Nanobody designs against the bovine mitochondrial acyl carrier protein

The target was the carrier domain of mitochondrial acyl carrier protein from Bos taurus.

Target sequence: EGIKDRVLYVLKLYDKIDPEKLSVNSHFMKDLGLDSLDQVEIIMAMEDEFGFEIPDIDAEKLMCPQEIVDYIADKK

Starting nanobody: EVQLVESGGRLVRTGGSLRLSCAASGRSISTFAMGWFRQAPGKEREVVAAIGRSGGITWHADFVKGRFTISRDNAKNTVYLQMNSLKPEDTAVYYCAAKENPLRPSYDYDYWGQGTQVTVSS

Folding the sequences together gives this model.
């Protein structure tokens, strides 16, 4: 499998994320202190990691790592 | 290496519209996330809009939302900023920028254009 591990790996590389606060259920804004631009850039990074496009309508709903994992698993 | 050249900045009346272009050379913009920034005199540079490599994901700052639209045409190697309902506070030098690695901080773009002046008069 490894989708979860890959998602968390990408997020740990994002400079503004404190790895001590990162879990699969950490909300990007509420728990990790990120803003809307950060969220969009995280999704852009996920497109690169997994090699497919995530449309805006889907991307705006992905607010924690688990939601990204579930989305990617559903689209593979 | 990629080189970015903005164009289209000019004097326009309040309520007017303007389209900025950012022509890229050296490399295809298909490998970059692209952004528009602006800097008014005496103020810090601020991000206006961003667009992902494919154009499927966009972001616009709240102060331009509903008025400005970023777009890209990878075949023409060009990024655009459509600016509608312009206000005097939109007066600034507008910069196009490219970021190859989206994991870099949102303000840390790799390549920058020289800027194009937009002036909005009452």
């Amino acid at each position: 499998e490894g989708i979860k591990d890959r998602v968390l790996y990408v997020l740990k590389l994002y400079d503004k994320i404190d790895p001590e606060k990162l879990s699969v259920n950490s909300h990007f804004m509420k728990d990790l202190g990120l803003d809307s631009l950060d969220q969009v850039e995280i999704i852009m990074a996920m497109e690169d990691e997994f090699g497919f496009e995530i449309p805006d309508i889907d991307a705006e709903k992905l607010m924690c790592p688990q939601e990204i994992v579930d989305y990617i698993a559903d689209k593979k | 290496e990629v080189q970015l050249v903005e164009s289209g900045g000019r004097l326009v009346r309040t309520g007017g519209s303007l389209r900025l272009s950012c022509a890229a050379s050296g490399r295809s913009i298909s490998t970059f996330a692209m952004g528009w920034f602006r800097q008014a005199p005496g103020k810090e540079r601020e991000v206006v809009a961003a667009i992902g490599r494919s154009g499927g994901i966009t972001w616009h700052a709240d102060f331009v939302k509903g008025r400005f639209t970023i777009s890209r045409d990878n075949a023409k190697n060009t990024v655009y900023l459509q600016m509608n309902s312009l206000k005097p506070e939109d007066t600034a030098v507008y910069y196009c920028a490219a970021k190859e690695n989206p994991l870099r901080p949102s303000y840390d773009y790799d390549y920058w254009g020289q800027g194009t002046q937009v002036t909005v008069s009452s």

All structures and binding effects described here were predicted by computation, and none was measured.

The first design changed the binder's Arg53 to Tyr, Leu103 to Phe and Ser106 to Arg. In CDR2, Arg53 had formed a salt bridge with target Asp48. In CDR3, Leu103 had rested on target Leu13 and Ala45, and Ser106 on target Leu37. With these mutations, the binder was expected to bind far less tightly. It could not be placed reliably on the target, so the loss of the charge facing Asp48 was only a possible cause.

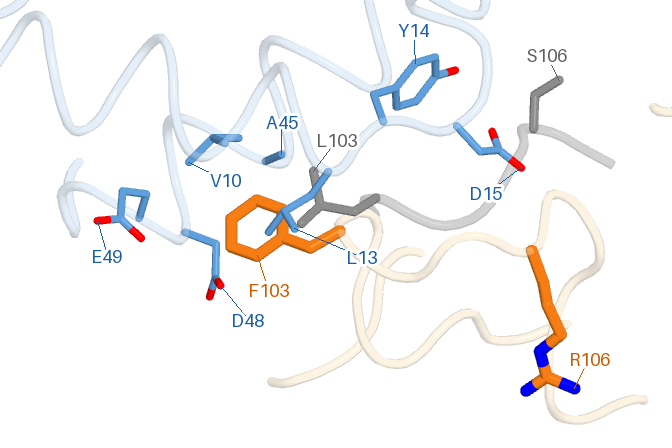
Leu103 to Phe and Ser106 to Arg, with old side chains gray, new ones orange and target residues, including Leu13 and Ala45, blue. Only one of the repeated predictions is pictured each time, with dashes for its possible hydrogen bonds; the discussion ignores those that don't recur across predictions.

The second design changed Pro102 to Asn and Pro105 to Arg in CDR3. Pro102 had lain against target Met44 and Ala45, and Pro105 against target Asp15. Grafting the pair onto the running best, still the starting nanobody, left its predicted grip about the same, and neither was kept. Asn102 hydrogen-bonded to target Asp48 while Arg105 only grazed Asp15, so a polar gain may have offset lost packing.

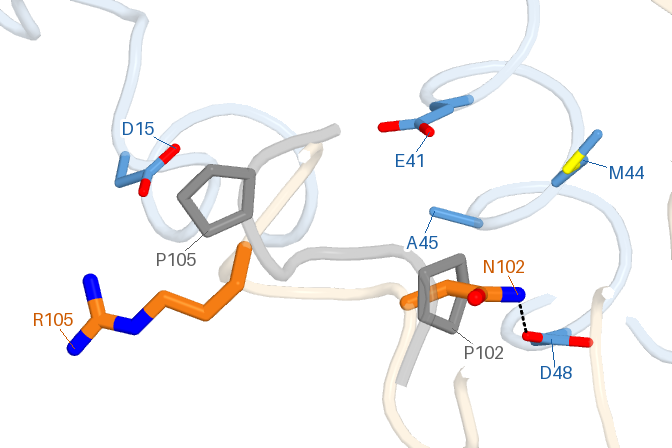
Pro102 to Asn and Pro105 to Arg, with target Asp15, Met44, Ala45 and Asp48.

Next came Trp59 to Tyr, Lys99 to Arg and Ser106 to Pro. Trp59, in CDR2, had hydrogen-bonded to target Ser36 and covered Ser36, Leu37 and Val40. Lys99, in CDR3, had made a salt bridge with target Glu41, and Ser106 had touched target Leu37. The substitutions sharply reduced predicted affinity. No dependable binding geometry emerged, though a smaller ring or a more constrained CDR3 could have contributed.

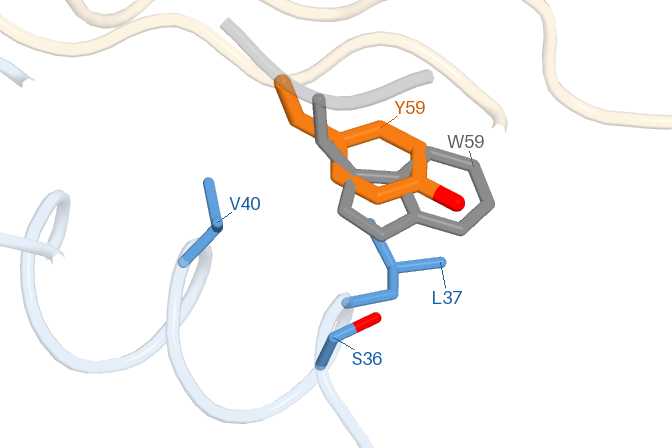
Trp59 to Tyr, with target Ser36, Leu37 and Val40.

The fourth design combined Ser54 to Lys, Ile57 to Tyr and Pro102 to Ile. In CDR2, Ser54 had brushed target Glu47 and Glu53, and Ile57 had nestled among target Val40, Ile43, Met44 and Glu47. Pro102 had met target Met44 and Ala45. With these mutations, the binder was expected to bind less tightly. Its placement was uncertain, but tyrosine may have fitted poorly on the largely hydrophobic helix face.

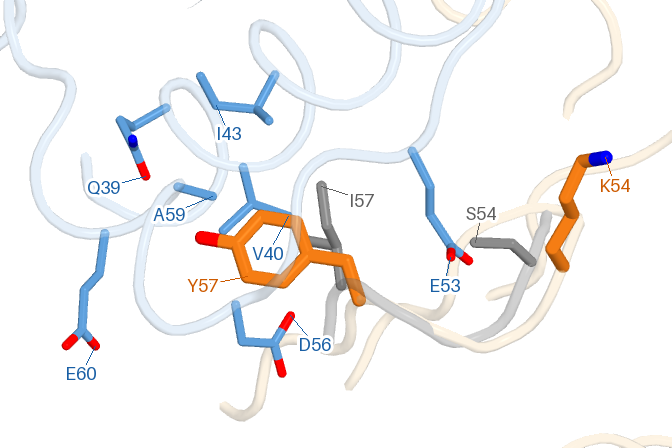
Ile57 to Tyr and Ser54 to Lys, with target Val40, Ile43, Glu53 and Asp56.

The fifth design changed Gly52 to Trp and Leu103 to Met. Gly52, in CDR2, had just reached target Met44, while Leu103 had contacted target Leu13 and Ala45. Grafting these onto the running best greatly loosened its modelled grip. There was no trustworthy complex to inspect, although a large ring in place of glycine might have crowded CDR2.

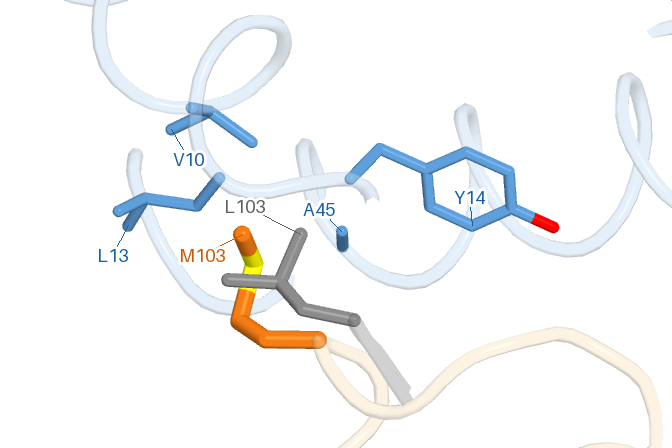
Leu103 to Met, with target Val10, Leu13, Tyr14 and Ala45.

The sixth design paired Gly52 to His with Ser106 to Tyr, replacing residues that had skimmed target Met44 and rested on target Leu37, respectively. The substitutions strongly reduced computed affinity. Again the binder found no clear position, perhaps because one or both sites lacked room for a ring.

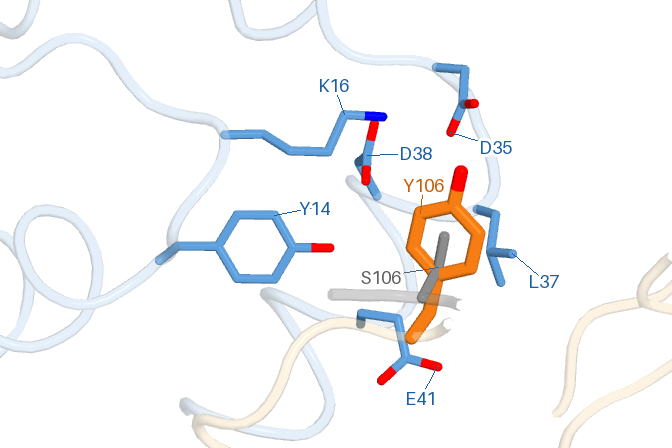
Ser106 to Tyr, with target Tyr14, Leu37, Asp38 and Glu41.

The seventh design changed Arg53 to Lys and Gly56 to Ser in CDR2. Arg53 had paired with target Asp48, and Gly56 had shared a backbone-to-backbone hydrogen bond with target Asp56. With these mutations, the binder was expected to bind more tightly, and it became the running best. Lys53 kept the salt bridge and also packed against Asp48. Ser56 kept the backbone bond and added hydrogen bonds to target Glu47 and the backbone of target Ile54. Either mutation could have helped by adding contacts on this acidic patch while preserving the old ones.

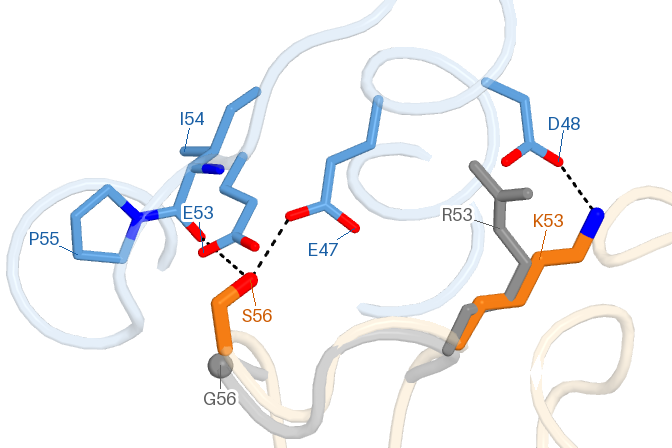
Gly56 to Ser and Arg53 to Lys, with target Glu47, Asp48 and Ile54.

The eighth design carried Ala33 to Ser in CDR1, with Ala50 to Leu and Trp59 to Pro in CDR2. The alanines had lightly touched target Met44 and Leu37, respectively, and Trp59 had covered target Ser36, Leu37 and Val40. Grafting the three onto the running best severely loosened its predicted grip. New contacts could not be assigned, but proline lacks both the broad ring and the hydrogen-bond donor of tryptophan, making it a likely contributor.

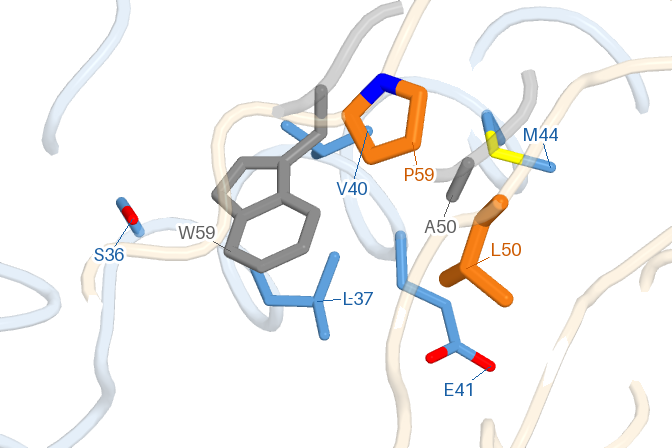
Trp59 to Pro and Ala50 to Leu, with target Ser36, Leu37 and Val40.

The ninth design joined Trp59 to Tyr with Leu103 to Met. Trp59 had hydrogen-bonded to target Ser36, and in the running best Leu103 had lain against target Val10, Leu13, Tyr14 and Ala45. The substitutions greatly reduced predicted affinity. Tyr59 still covered target Ser36, Leu37 and Val40 but lost the hydrogen bond, and Met103 retained only target Val10. These losses apparently outweighed a new hydrogen bond from binder Tyr109 to target Glu41.

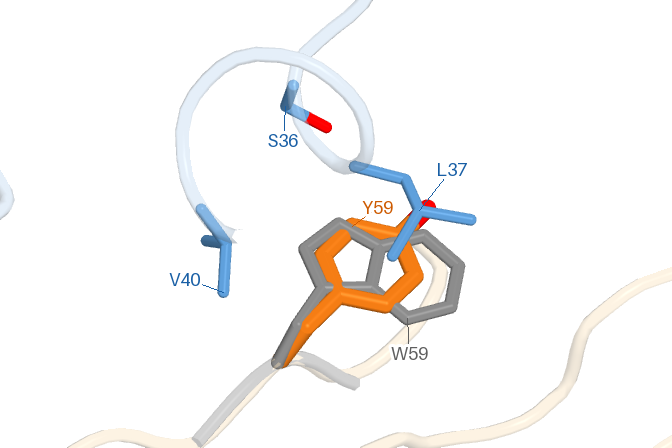
Trp59 to Tyr, with target Ser36, Leu37 and Val40.

The tenth design changed Ala33 to Leu and, in CDR2, Ile51 to Glu. Both old residues had only grazed target Met44. With these mutations, the binder was expected to bind about as tightly, and the running best stayed. Leu33 settled against Met44 and binder Ser54 gained a hydrogen bond to target Glu47. However, binder Thr58 lost a hydrogen bond to target Asp56 and binder Leu103 its packing on target Leu13, so the effects may have cancelled.

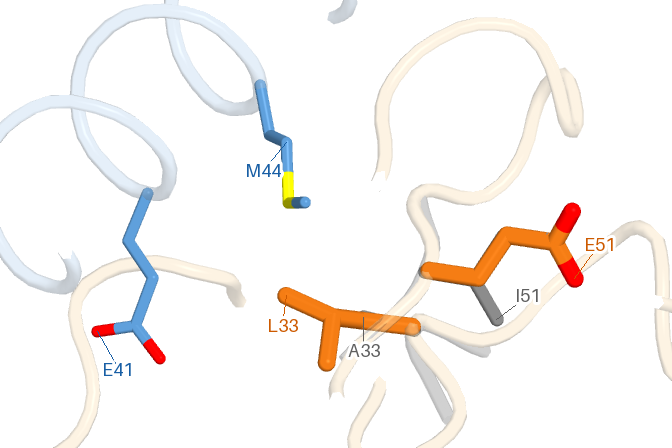
Ala33 to Leu and Ile51 to Glu, with target Glu41 and Met44.

The eleventh design changed Phe32 to Tyr in CDR1 and Tyr107 to Arg in CDR3. Phe32 had made no consistent target contact, and Tyr107 had brushed target Asp35 and Leu37. Grafting these onto the running best improved its modelled grip, and both were carried forward. The contacts did not explain this: neither new residue engaged the target steadily, and binder Leu103 lost its packing on target Leu13. Added positive charge may have suited the acidic target.

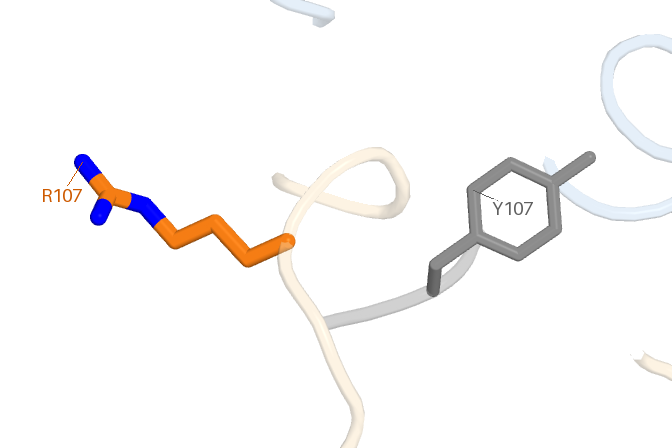
Tyr107 to Arg, with the old binder laid onto the new pose and no target residue close enough to draw.

The twelfth design combined Gly52 to Ile with Pro102 to Gln. Gly52 had skimmed target Met44, and Pro102 had rested on target Met44 and Ala45. The substitutions reduced computed affinity. Binder Ile52 and Ala33 now pressed against Met44, while Gln102 scarcely reached target Asp48. Binder Ile57 traded target Met44 for Asp56, and binder Thr58 lost both hydrogen bonds to Asp56, suggesting that bulk at position 52 had displaced CDR2.

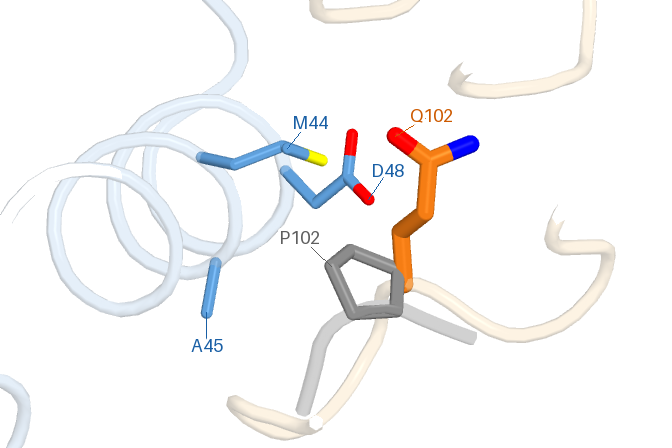
Pro102 to Gln, with target Met44, Ala45 and Asp48.

The thirteenth design paired Ser56 to Gly with Pro102 to Gln. Ser56 had hydrogen-bonded to target Glu47 and Asp56 and touched Glu53, while Pro102 had met target Met44 and Ala45. With these mutations, the binder was expected to bind about as tightly, and neither was adopted. Gly56 kept only the backbone bond to Asp56, and Gln102 grazed target Asp48. Binder Pro105 gained packing on target Leu13, while binder Ser54 lost it on target Glu53. The result suggested that the Ser56 side chain was dispensable here, and that Ile52 had caused the previous decline.

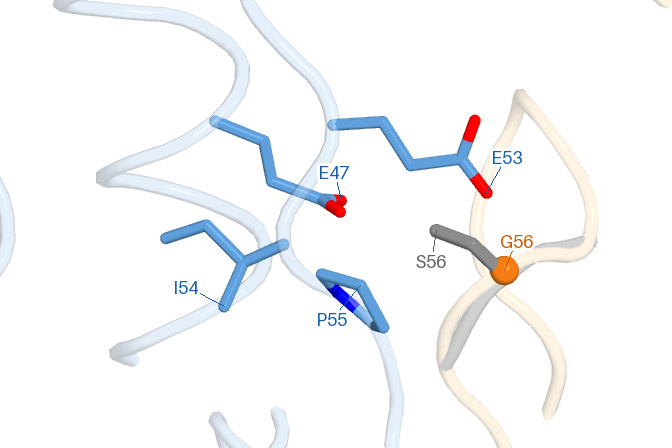
Ser56 to Gly, with target Glu47, Glu53, Ile54 and Pro55.

The fourteenth design changed Ser56 to Phe, Pro102 to Tyr and Pro105 to Trp. Ser56 had engaged target Glu47, Glu53 and Asp56, Pro102 target Met44 and Ala45, and Pro105 target Tyr14. Grafting these aromatics onto the running best loosened its predicted grip. Phe56 kept the backbone bond and lay against target Glu53 and Pro55, Trp105 still met target Tyr14, and Tyr102 found no stable partner. The added bulk seemingly failed to repay the lost Glu47 bond and helix packing.

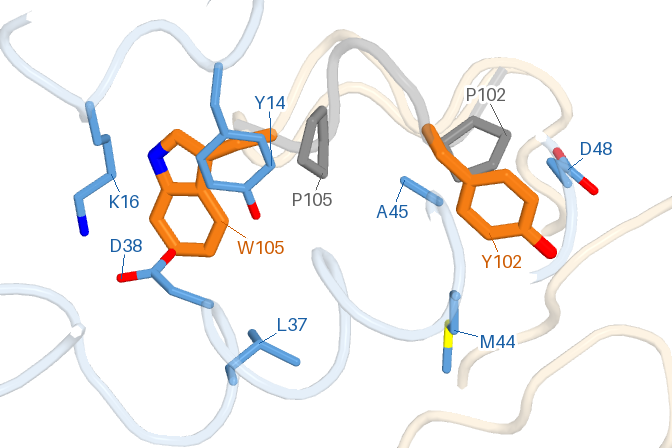
Pro105 to Trp and Pro102 to Tyr, with target Tyr14, Met44 and Ala45.

The fifteenth design carried Gly52 to Phe, Thr58 to Phe and Ser106 to Glu. Gly52 had grazed target Met44, Thr58 in CDR2 had hydrogen-bonded to target Asp56, and Ser106 had lightly touched target Tyr14, Lys16 and Glu41. The substitutions sharply reduced predicted affinity, leaving no reliable complex. Crowding in CDR2, loss of the threonine hydroxyl and repulsion from Glu41 were all plausible causes.

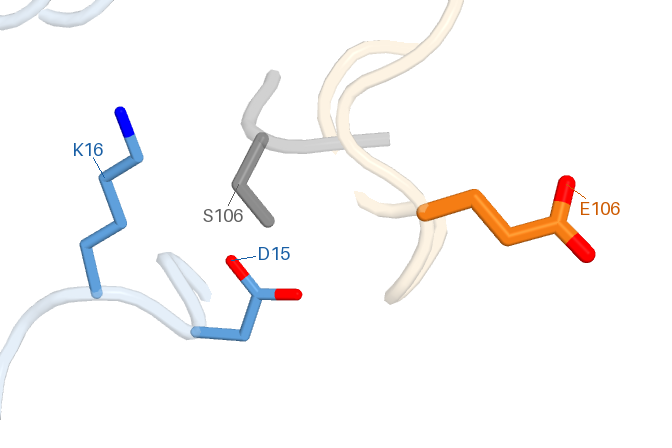
Ser106 to Glu, with the variant laid onto the earlier design's pose beside target Asp15 and Lys16.

The sixteenth design changed Pro102 to Gly, Leu103 to Phe and Arg104 to Lys in CDR3. Pro102 had rested on target Met44 and Ala45. Leu103 by now only skimmed target Val10, Leu13, Tyr14 and Ala45, and Arg104 just reached target Leu13. With these mutations, the binder was expected to bind more tightly, and all three were kept. Gly102 brushed target Ala45 and Asp48, Phe103 lay against target Asp48 and Glu49, and Lys104 packed against target Leu13. A more flexible loop may have let both side chains settle. Phe103 had also appeared in the first design, so the accompanying residues probably mattered.

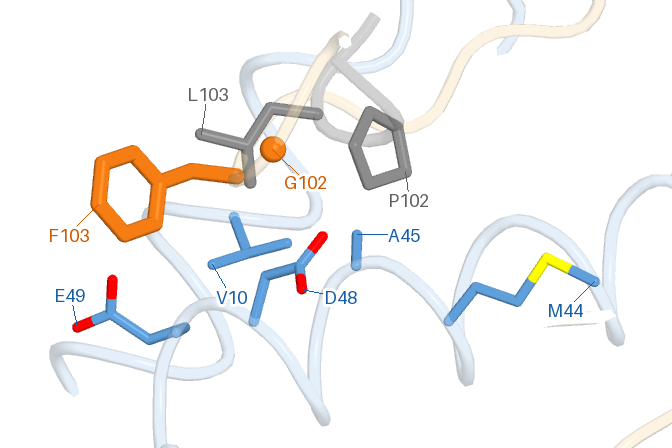
Leu103 to Phe and Pro102 to Gly, with target Met44, Ala45, Asp48 and Glu49.

This design was the best overall and was predicted to bind far better than the start, with moderate confidence in its interface. It carried Phe32 to Tyr, Arg53 to Lys, Gly56 to Ser, Pro102 to Gly, Leu103 to Phe, Arg104 to Lys and Tyr107 to Arg.

Final nanobody: EVQLVESGGRLVRTGGSLRLSCAASGRSISTYAMGWFRQAPGKEREVVAAIGKSGSITWHADFVKGRFTISRDNAKNTVYLQMNSLKPEDTAVYYCAAKENGFKPSRDYDYWGQGTQVTVSS

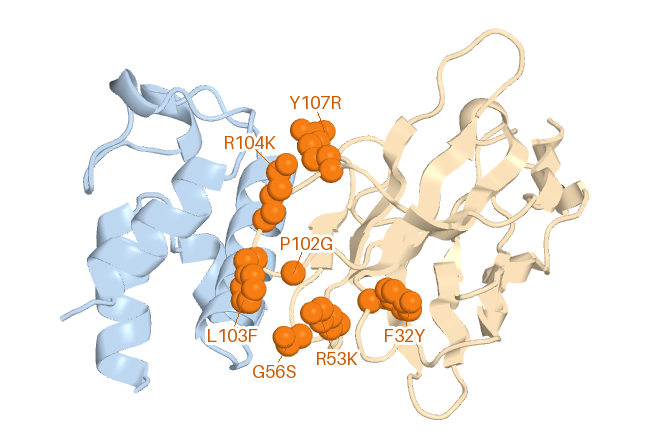
The whole final complex, with the target pale blue, the binder pale orange and side chains that differ from the start as orange spheres.

The predictions favored a binder that covered the target's hydrophobic helix face and paired with the surrounding acids. Framework Val47 met target Leu37, Trp59 supplied a broad ring over target Leu37 and Val40 and a hydrogen bond to Ser36, and aliphatic Ile57 covered target Ile43 and Met44. Positive side chains suited the rim, with Lys53 at target Asp48 and Lys99 at target Glu41. In the final complex, Arg107 also formed salt bridges with target Asp35 and Asp38, despite sitting near the like-charged target Lys16. The small hydroxyl residues Ser56 and Thr58 bonded to target Glu47 and Asp56, though the serine seemed optional. CDR3 allowed some reshaping at positions 102 to 105, ending with Phe103 and Lys104 packed against the target and Pro105 among target Val10, Tyr14, Ile42 and Ala45.

The predictions disfavored every design that enlarged binder Gly52 or replaced Trp59 or Ser106, as well as those with Met at 103 or Tyr at 53 or 57. Because mutations always came in groups, these remained patterns across designs, with no single mutation's effect established.